Designing a nanobody against Psychrosphaera acylphosphatase

The target was acylphosphatase from Psychrosphaera, a member of a family of small enzymes that hydrolyse acyl phosphates. The binding site lay mainly on two helical stretches and the loop following the second. The binder was a 118-residue nanobody (VHH). Every structure here was a prediction, and each outcome was computed from the modelled interface rather than measured.

Target sequence: MKTYKYIVTGKVQGVWFRKNTKQIATQLGMTGYANNLVTGQVKVMATGTDEQHKELKAFLHVGSENAEVQTVDTEEMPQTSFEDFTTG

Starting nanobody: QVQLQESGGGLVQAGGSLRLSCAASAADFEDYVMGWYRQAPGKERAAAAAATHSGVTFAADSVKGRFTISRDNAKNTVYLQMNSLKPEDTAVYYCAAVNVDDPDQFYWGQGTQVTVSS

Predicted structure:
């Protein structure tokens, strides 16, 4: 299990991006969160297996119907335990 | 390089159904998130549905309950079952593929027209 931070840049707030990320991450079996940042970006923290992270990262480039994802900046973080996957 | 070929588009009356197919020429089809995008006249291309190789699916709220994505990894094919079609669903529908190991690269089909008459 590893924890990664994904900073998603683009038209990603107000377009259901966080809701879709929670749905996909939960179905993959991951825990963490997806939160809007004041910069207009979305911060995703996720804990899961390497395979789950590969799928999540690819999905983050899809986003949602009205999202326009420009970049997904990825950084490995110290392993963190989360109870579930939330949005904020 | 991935090649994607859509089929199954056409004219249909509101309330009707269509099934779109996308055949992929990829040796490692299982490594792709597959999706359907659509572009209505005067609008930007938007994601309608997607499926990961492990079977996790997404559908846009505008089509949830009406559109179902599925994939057949043995046939390198992804499908979009579209039910209860509305005139607002009129668009060019594009198959898309994103490799999980190189997710910055999207591959696109040429598109298939779906027209829903009232």
């Amino acid at each position: 299990m590893k924890t990664y931070k994904y900073i998603v840049t683009g038209k990603v707030q107000g377009v259901w991006f966080r809701k879709n990320t929670k749905q996909i991450a939960t179905q993959l079996g991951m825990t963490g969160y997806a939160n809007n940042l004041v910069t207009g970006q979305v911060k995703v923290m996720a804990t899961g297996t390497d395979e789950q992270h590969k799928e999540l990262k690819a999905f983050l480039h899809v986003g949602s119907e009205n999202a326009e994802v420009q970049t997904v900046d990825t950084e490995e973080m110290p392993q963190t335990s989360f109870e579930d996957f939330t949005t904020g | 390089q991935v090649q994607l070929q859509e089929s199954g588009g056409g004219l249909v009356q509101a309330g009707g159904s269509l099934r779109l197919s996308c055949a992929a020429s990829a040796a490692d089809f299982e490594d792709y998130v597959m999706g359907w995008y659509r572009q209505a006249p005067g609008k930007e291309r938007a994601a309608a549905a997607a499926a990961t190789h492990s079977g996790v699916t997404f559908a846009a709220d505008s089509v949830k309950g009406r559109f179902t994505i599925s994939r057949d990894n043995a046939k390198n094919t992804v499908y979009l079952q579209m039910n209860s079609l509305k005139p607002e669903d009129t668009a060019v529908y594009y198959c898309a593929a994103v490799n999980v190991d190189d997710p910055d690269q999207f591959y696109w089909g040429q598109g298939t027209q779906v027209t829903v008459s009232s």

Residues are numbered sequentially along each chain, with no antibody numbering scheme. On the target, the first helical stretch ran from K19 to L28, the second from E51 to V62, and the loop included S64, E65 and N66. In the starting model, the nanobody's CDR2 reached both helices, CDR3 lay along the second, and framework residues met target K19 and E65. All substitutions were in the nanobody, and each variant was built on and compared with the template, meaning the best design up to that point.

1. D104→E in CDR3 left computed binding about where it was. The aspartate had hydrogen-bonded to target H61, while the glutamate, one methylene longer, rested against that histidine instead. Trading the polar contact for packing seemed to be an even exchange, and the starting design remained the template.

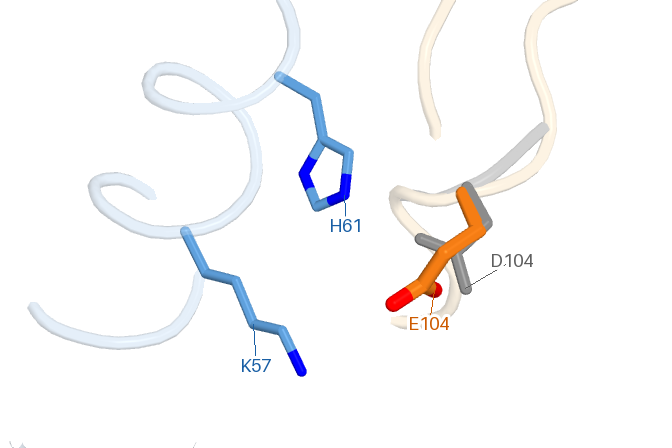
D104→E beside target K57 and H61, with the old side chain in gray, the new one in orange and target residues in blue. Throughout, dashed lines are the polar contacts of just the one model drawn; only those that persist from model to model count as bonds in the text.

2. S54→T in CDR2 made no real difference to computed binding. The serine had donated a hydrogen bond to target E55, but the threonine only grazed that glutamate, and the nanobody's nearby T52 lost its own bond to E55. The contacts do not explain why these losses cost so little. The serine was kept.

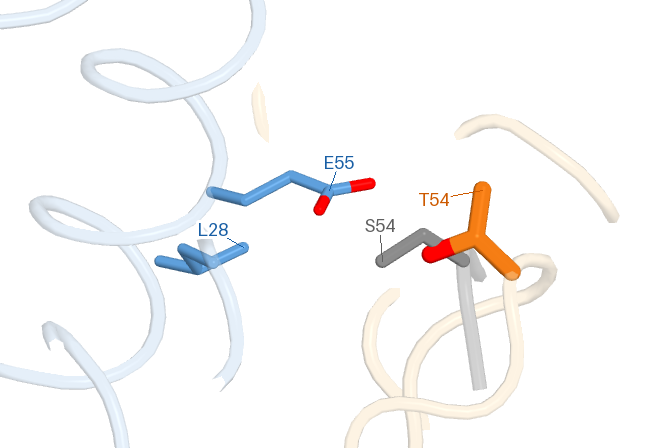
S54→T, shown with target L28 and E55.

3. F58→W in CDR2 was expected to help. The phenylalanine had packed against target N20, F59 and S64. Tryptophan kept those contacts, extended to target I24 and formed a hydrogen bond with N20, while the backbone of nanobody S54 gained a bond to target E55. An indole offers a larger ring surface than a phenyl group, along with an NH donor, which probably suited this partly greasy, partly polar patch between the helices. This variant became the template.

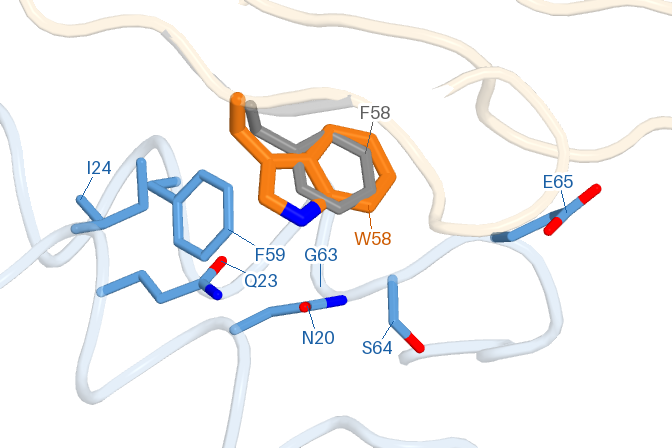
F58→W among target residues including N20, I24, F59 and S64.

4. With F106→S in CDR3, computed binding went down. The phenylalanine had lain against target H61 and V62 at the end of the second helix. The serine variant could not be placed on the target with confidence, so its contacts could not be read. A small hydroxyl side chain would plausibly leave that surface uncovered. F106 stayed.

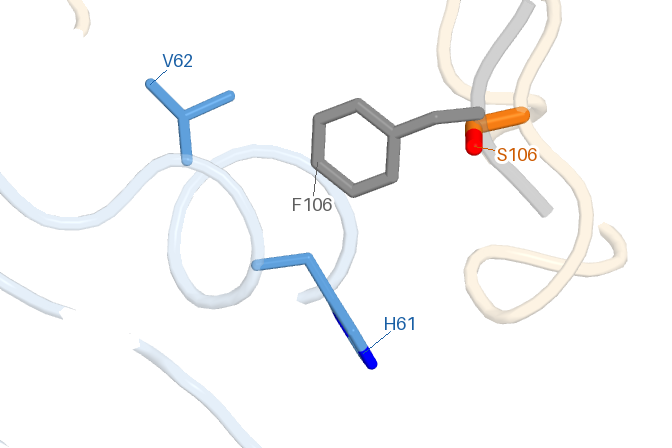
F106→S next to target H61 and V62.

5. V98→S, also in CDR3, was expected to hurt badly. The valine had packed on target A58, and with serine the modelled complex became unreliable. An alanine side chain offers only a methyl group, with nothing for a hydroxyl to bond to, so a smaller, polar residue was probably a poor partner for it. The substitution was dropped.

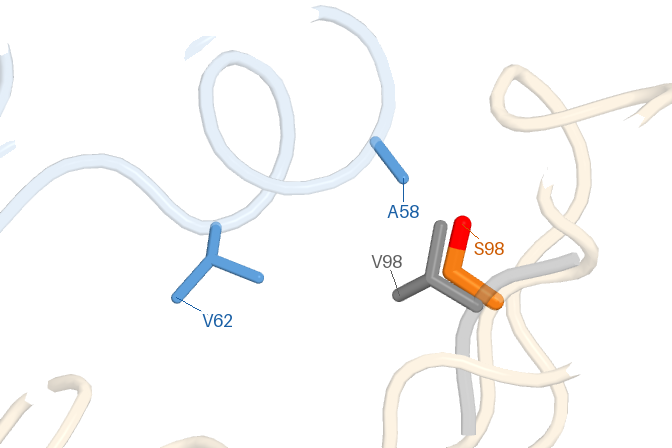
V98→S, shown with target A58 and V62.

6. Computed binding held steady with D101→E in CDR3. The aspartate had formed a salt bridge with target K54. Glutamate preserved the bridge and added some packing against the lysine. A long, flexible lysine can presumably meet a carboxylate at either distance, and the template did not change.

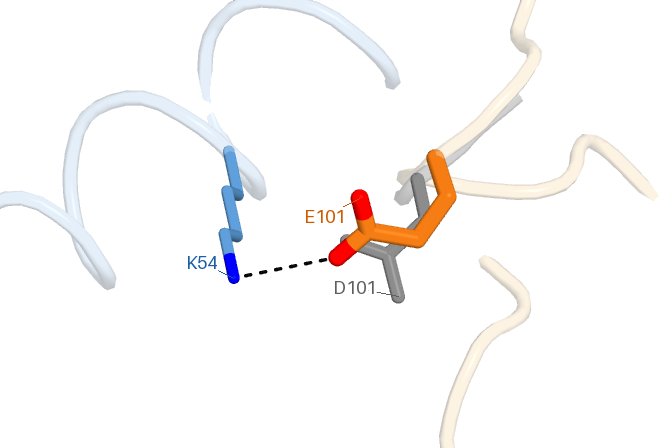
D101→E facing target K54.

7. P103→L in CDR3 sent computed binding down. The proline had sat against target K57, A58 and H61, on adjacent turns of the second helix. The leucine variant gave no trustworthy binding position, which leaves the cause uncertain. Proline is compact and restricts the backbone, so replacing it may have disturbed both the local fit and the shape of the loop. P103 was retained.

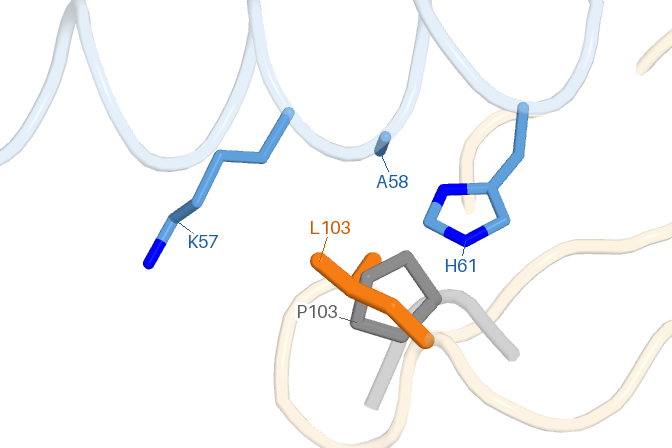
P103→L against target K57, A58 and H61.

8. S54→K + F106→M, one in CDR2 and one in CDR3, were together expected to hurt. Serine 54 had bonded to target E55 through both its backbone and its side chain. The lysine lay against target E51 and E55 without forming a salt bridge, despite the opposite charges. The methionine only skimmed target H61 and V62, where the phenylalanine had packed, and nanobody V100 lost its contact with E55. Either substitution could have been responsible, and neither was carried forward.

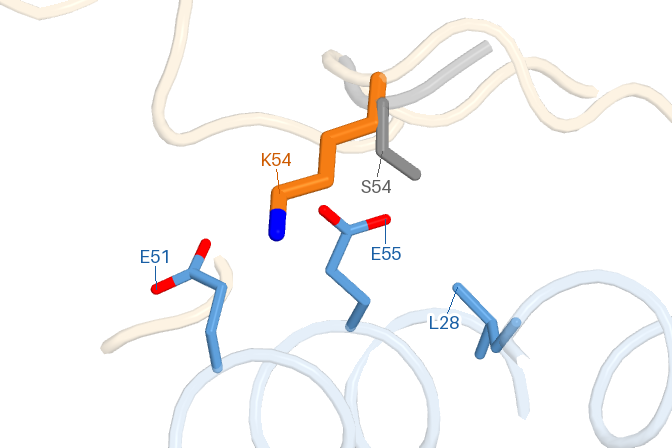
S54→K, shown with target L28, E51 and E55.

9. With V98→I in CDR3, computed binding went up sharply. Both residues packed on target A58, so the gain came with no new partner. Isoleucine keeps valine's branch at the beta carbon and adds one carbon, which may have filled the space over the alanine more snugly. That reading agreed with the large loss seen for serine here. The template now carried F58→W + V98→I.

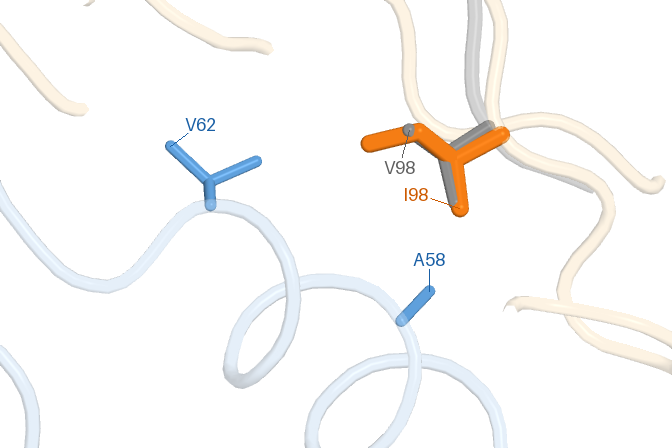
V98→I beside target A58 and V62.

10. P103→L, made this time on the template containing I98, was again expected to hurt. Where the proline had fitted against target K57, A58 and H61, the leucine made only a glancing contact with K57. The larger hydrophobic side chain thus covered less of the helix, supporting the idea that proline's shape or backbone restraint was what mattered. The proline stayed.

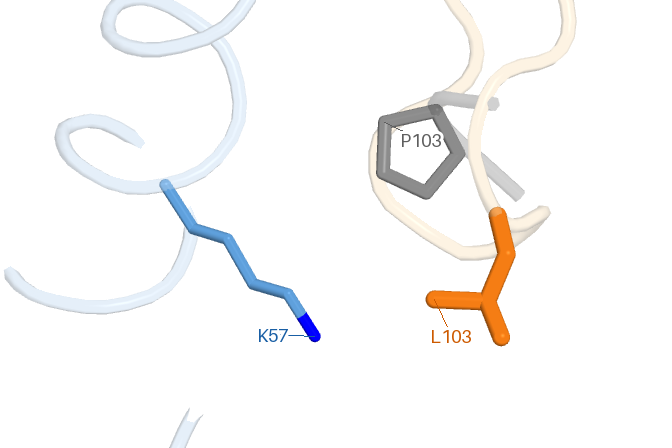
P103→L near target K57, with the old binder laid onto the new pose.

11. V100→L in CDR3 had no appreciable effect on computed binding. The valine had touched target K54, E55 and A58, and the leucine kept K54 and E55 but not A58. Lying against the carbon portions of long charged side chains may be less demanding of shape than the contact at position 98. Valine remained in the template.

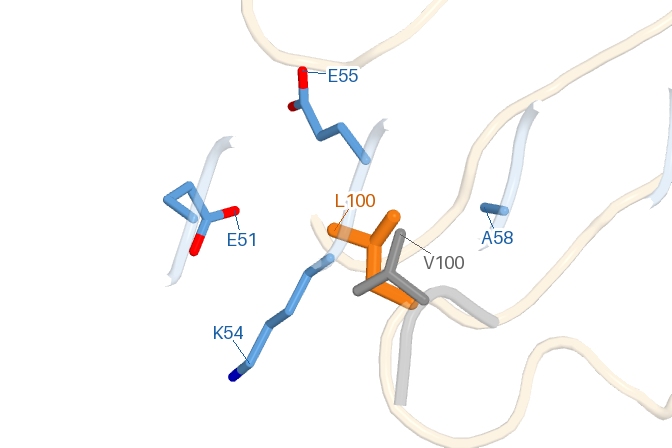
V100→L, shown with target E51, K54, E55 and A58.

12. Computed binding fell with S54→N in CDR2. The serine's backbone and side-chain bonds to target E55 gave way to faint contact with E51 and E55, and the backbone of nanobody T57 lost its bond to target Q27. New packing of nanobody A50 on target F59, and of W58 on target V62, did not compensate. Since threonine had earlier given up the E55 bond without penalty, the wider shift of CDR2 may have mattered more than that bond alone. The variant was set aside.

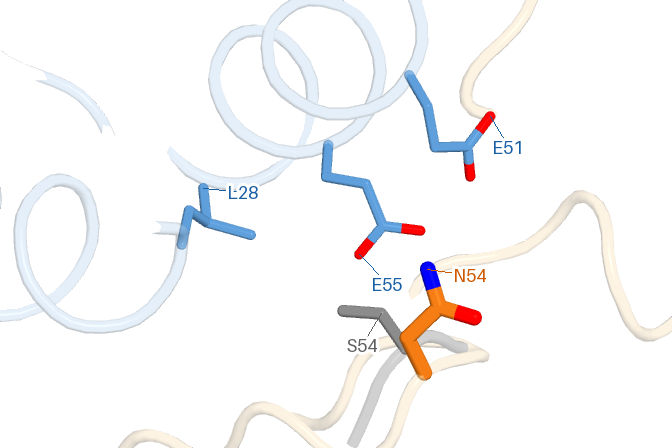
S54→N near target L28, E51 and E55.

13. V56→I in CDR2 left computed binding essentially unchanged. The valine had packed on target Q27 and L28 in the first helix. Isoleucine kept only Q27, and the backbone bond from nanobody T57 to Q27 disappeared. The extra carbon found no new surface here, and the lost bond was evidently not decisive by itself. V56 was kept.

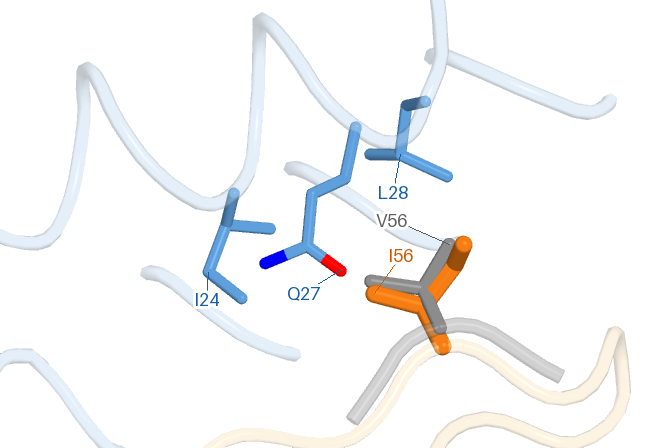
V56→I beside target I24, Q27 and L28.

14. T52→S in CDR2 was expected to help. Serine retained the threonine's hydrogen bond and packing with target E55 and also reached target F59. Nanobody V33 and A50 gained packing on F59 too, and V56 picked up target I24, although W58 lost its contact with F59. Removing a methyl group while keeping the hydroxyl may have let this face of the nanobody settle closer to the hydrophobic patch. T52→S joined F58→W + V98→I in the template.

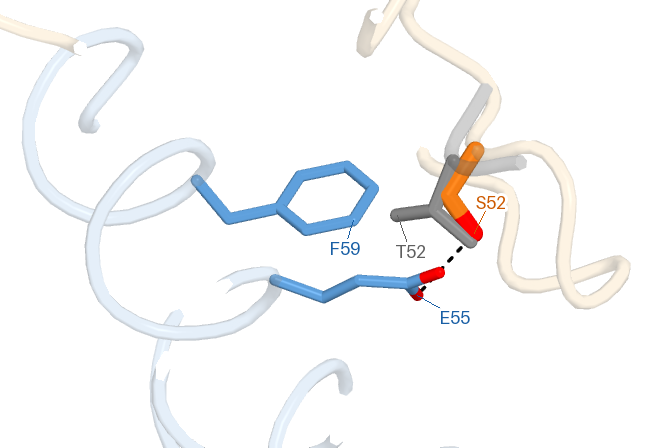
T52→S, shown with target E55 and F59.

15. I98→L in CDR3 brought computed binding down. Leucine still packed on target A58, and framework R38 even gained a salt bridge with target E65, so the contacts alone do not account for the drop. The two side chains are isomers, but leucine branches one carbon farther out, suggesting that the position was sensitive to shape as well as hydrophobicity. Isoleucine stayed.

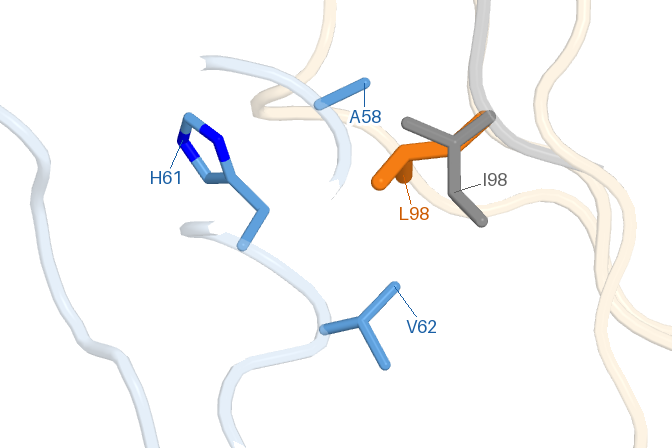
I98→L next to target A58, H61 and V62.

16. D104→N + F106→N, both in CDR3, were expected to hurt severely. The aspartate had hydrogen-bonded to target H61 and the phenylalanine had packed on it, whereas neither asparagine kept a stable contact with the target. Nanobody V56 also lost target I24, the T57 backbone lost target Q23, and V100 lost target E55, though W58 gained target V62. Releasing H61 may have loosened the wider interface. The loss could not be divided between the substitutions, and both were discarded.

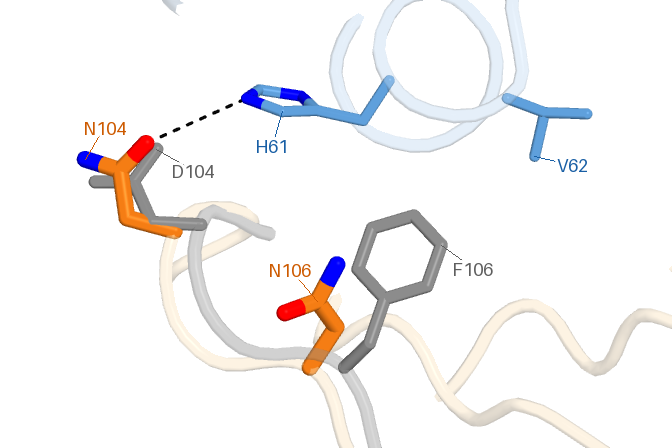
D104→N + F106→N, shown with target H61 and V62.

17. Computed binding barely moved with T57→S in CDR2. Threonine and serine both bonded to target Q23 and Q27 through the backbone. Those bonds do not use the side chain, which probably explains why the methyl group was dispensable. The template was unchanged.

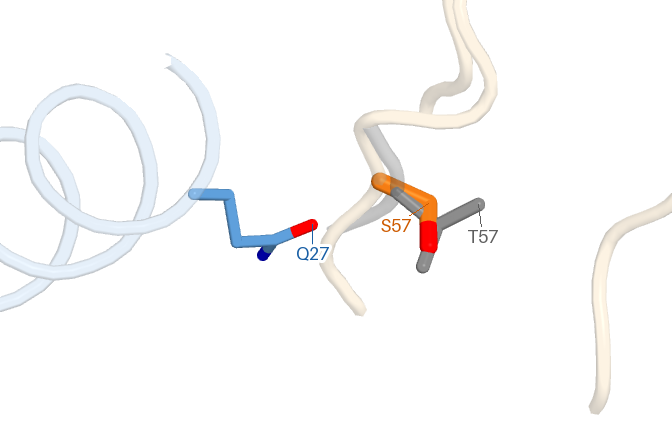
T57→S near target Q27.

18. With H53→T in CDR2, computed binding went down steeply. The histidine had hardly contacted target E55, while the threonine bonded to it through both backbone and side chain. However, nanobody V56 lost its packing on target I24 and F59, and the T57 backbone lost its bond to target Q23. The new bonds may have drawn CDR2 away from its hydrophobic seat, or the histidine may have been supporting the loop's shape. H53 was retained.

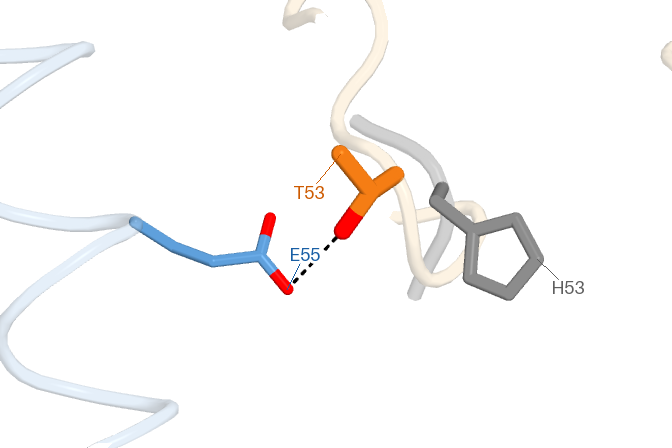
H53→T facing target E55.

19. T57→L + D101→Y, in CDR2 and CDR3 respectively, were expected to help. Leucine 57 kept the backbone bond to target Q27 but not the one to Q23. Tyrosine 101 replaced the salt bridge to target K54 with a hydrogen bond and packing, and nanobody W58 gained target V62. An aromatic ring can lie along a lysine's carbon chain while its hydroxyl remains free to bond, which offers a possible explanation. Neither substitution was tested alone, however, so the credit belonged to the pair. Both were carried forward.

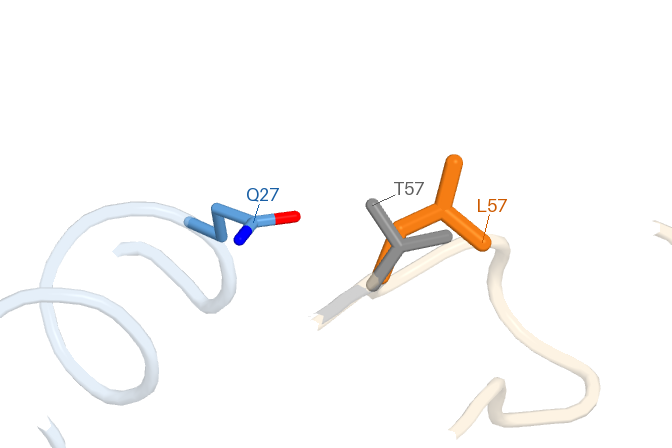
T57→L, shown with target Q27.

That last variant was the best design overall. It carried T52→S + T57→L + F58→W + V98→I + D101→Y, its interface was modelled with confidence, and its predicted binding was far better than that of the starting nanobody.

Final nanobody: QVQLQESGGGLVQAGGSLRLSCAASAADFEDYVMGWYRQAPGKERAAAAAASHSGVLWAADSVKGRFTISRDNAKNTVYLQMNSLKPEDTAVYYCAAINVYDPDQFYWGQGTQVTVSS

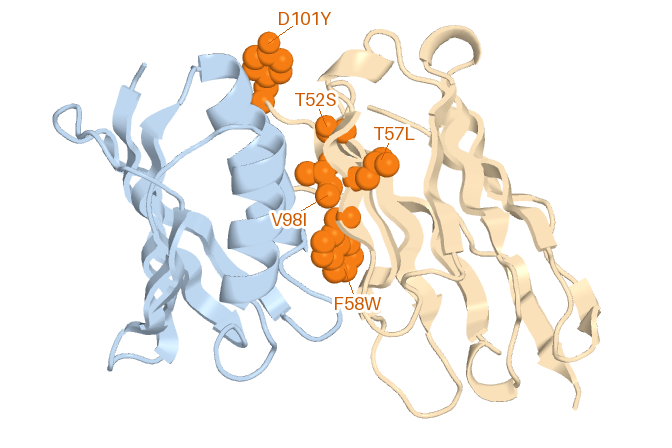
The whole final complex, with the target in pale blue, the nanobody in pale orange and the side chains that differ from the start as orange spheres.

For this target, the predictions favored a close fit along the second helix and over the hydrophobic patch between the helices. In CDR3, that meant isoleucine at 98 over target A58, proline at 103 against target K57, A58 and H61, and phenylalanine at 106 on H61, with either acidic residue at 104. Position 100 accepted valine or leucine. Target K54 could be met by an acid at 101 or, alongside L57, by tyrosine.

In CDR2, the predictions favored tryptophan at 58 for target N20 and I24, serine at 52 for target E55 and F59, histidine left at 53, a small hydroxyl side chain at 54, and valine or isoleucine at 56. Position 57 bonded through its backbone and tolerated different side chains. The framework's contacts with target K19 and E65 were present in the final model, but no substitution tested them.

The substitutions to avoid, by these predictions, were small polar residues at 98 or 106, leucine at 98 or 103, asparagine at 54 and threonine at 53. A new hydrogen bond or salt bridge was no guarantee of better computed binding, particularly when it came at the expense of existing packing.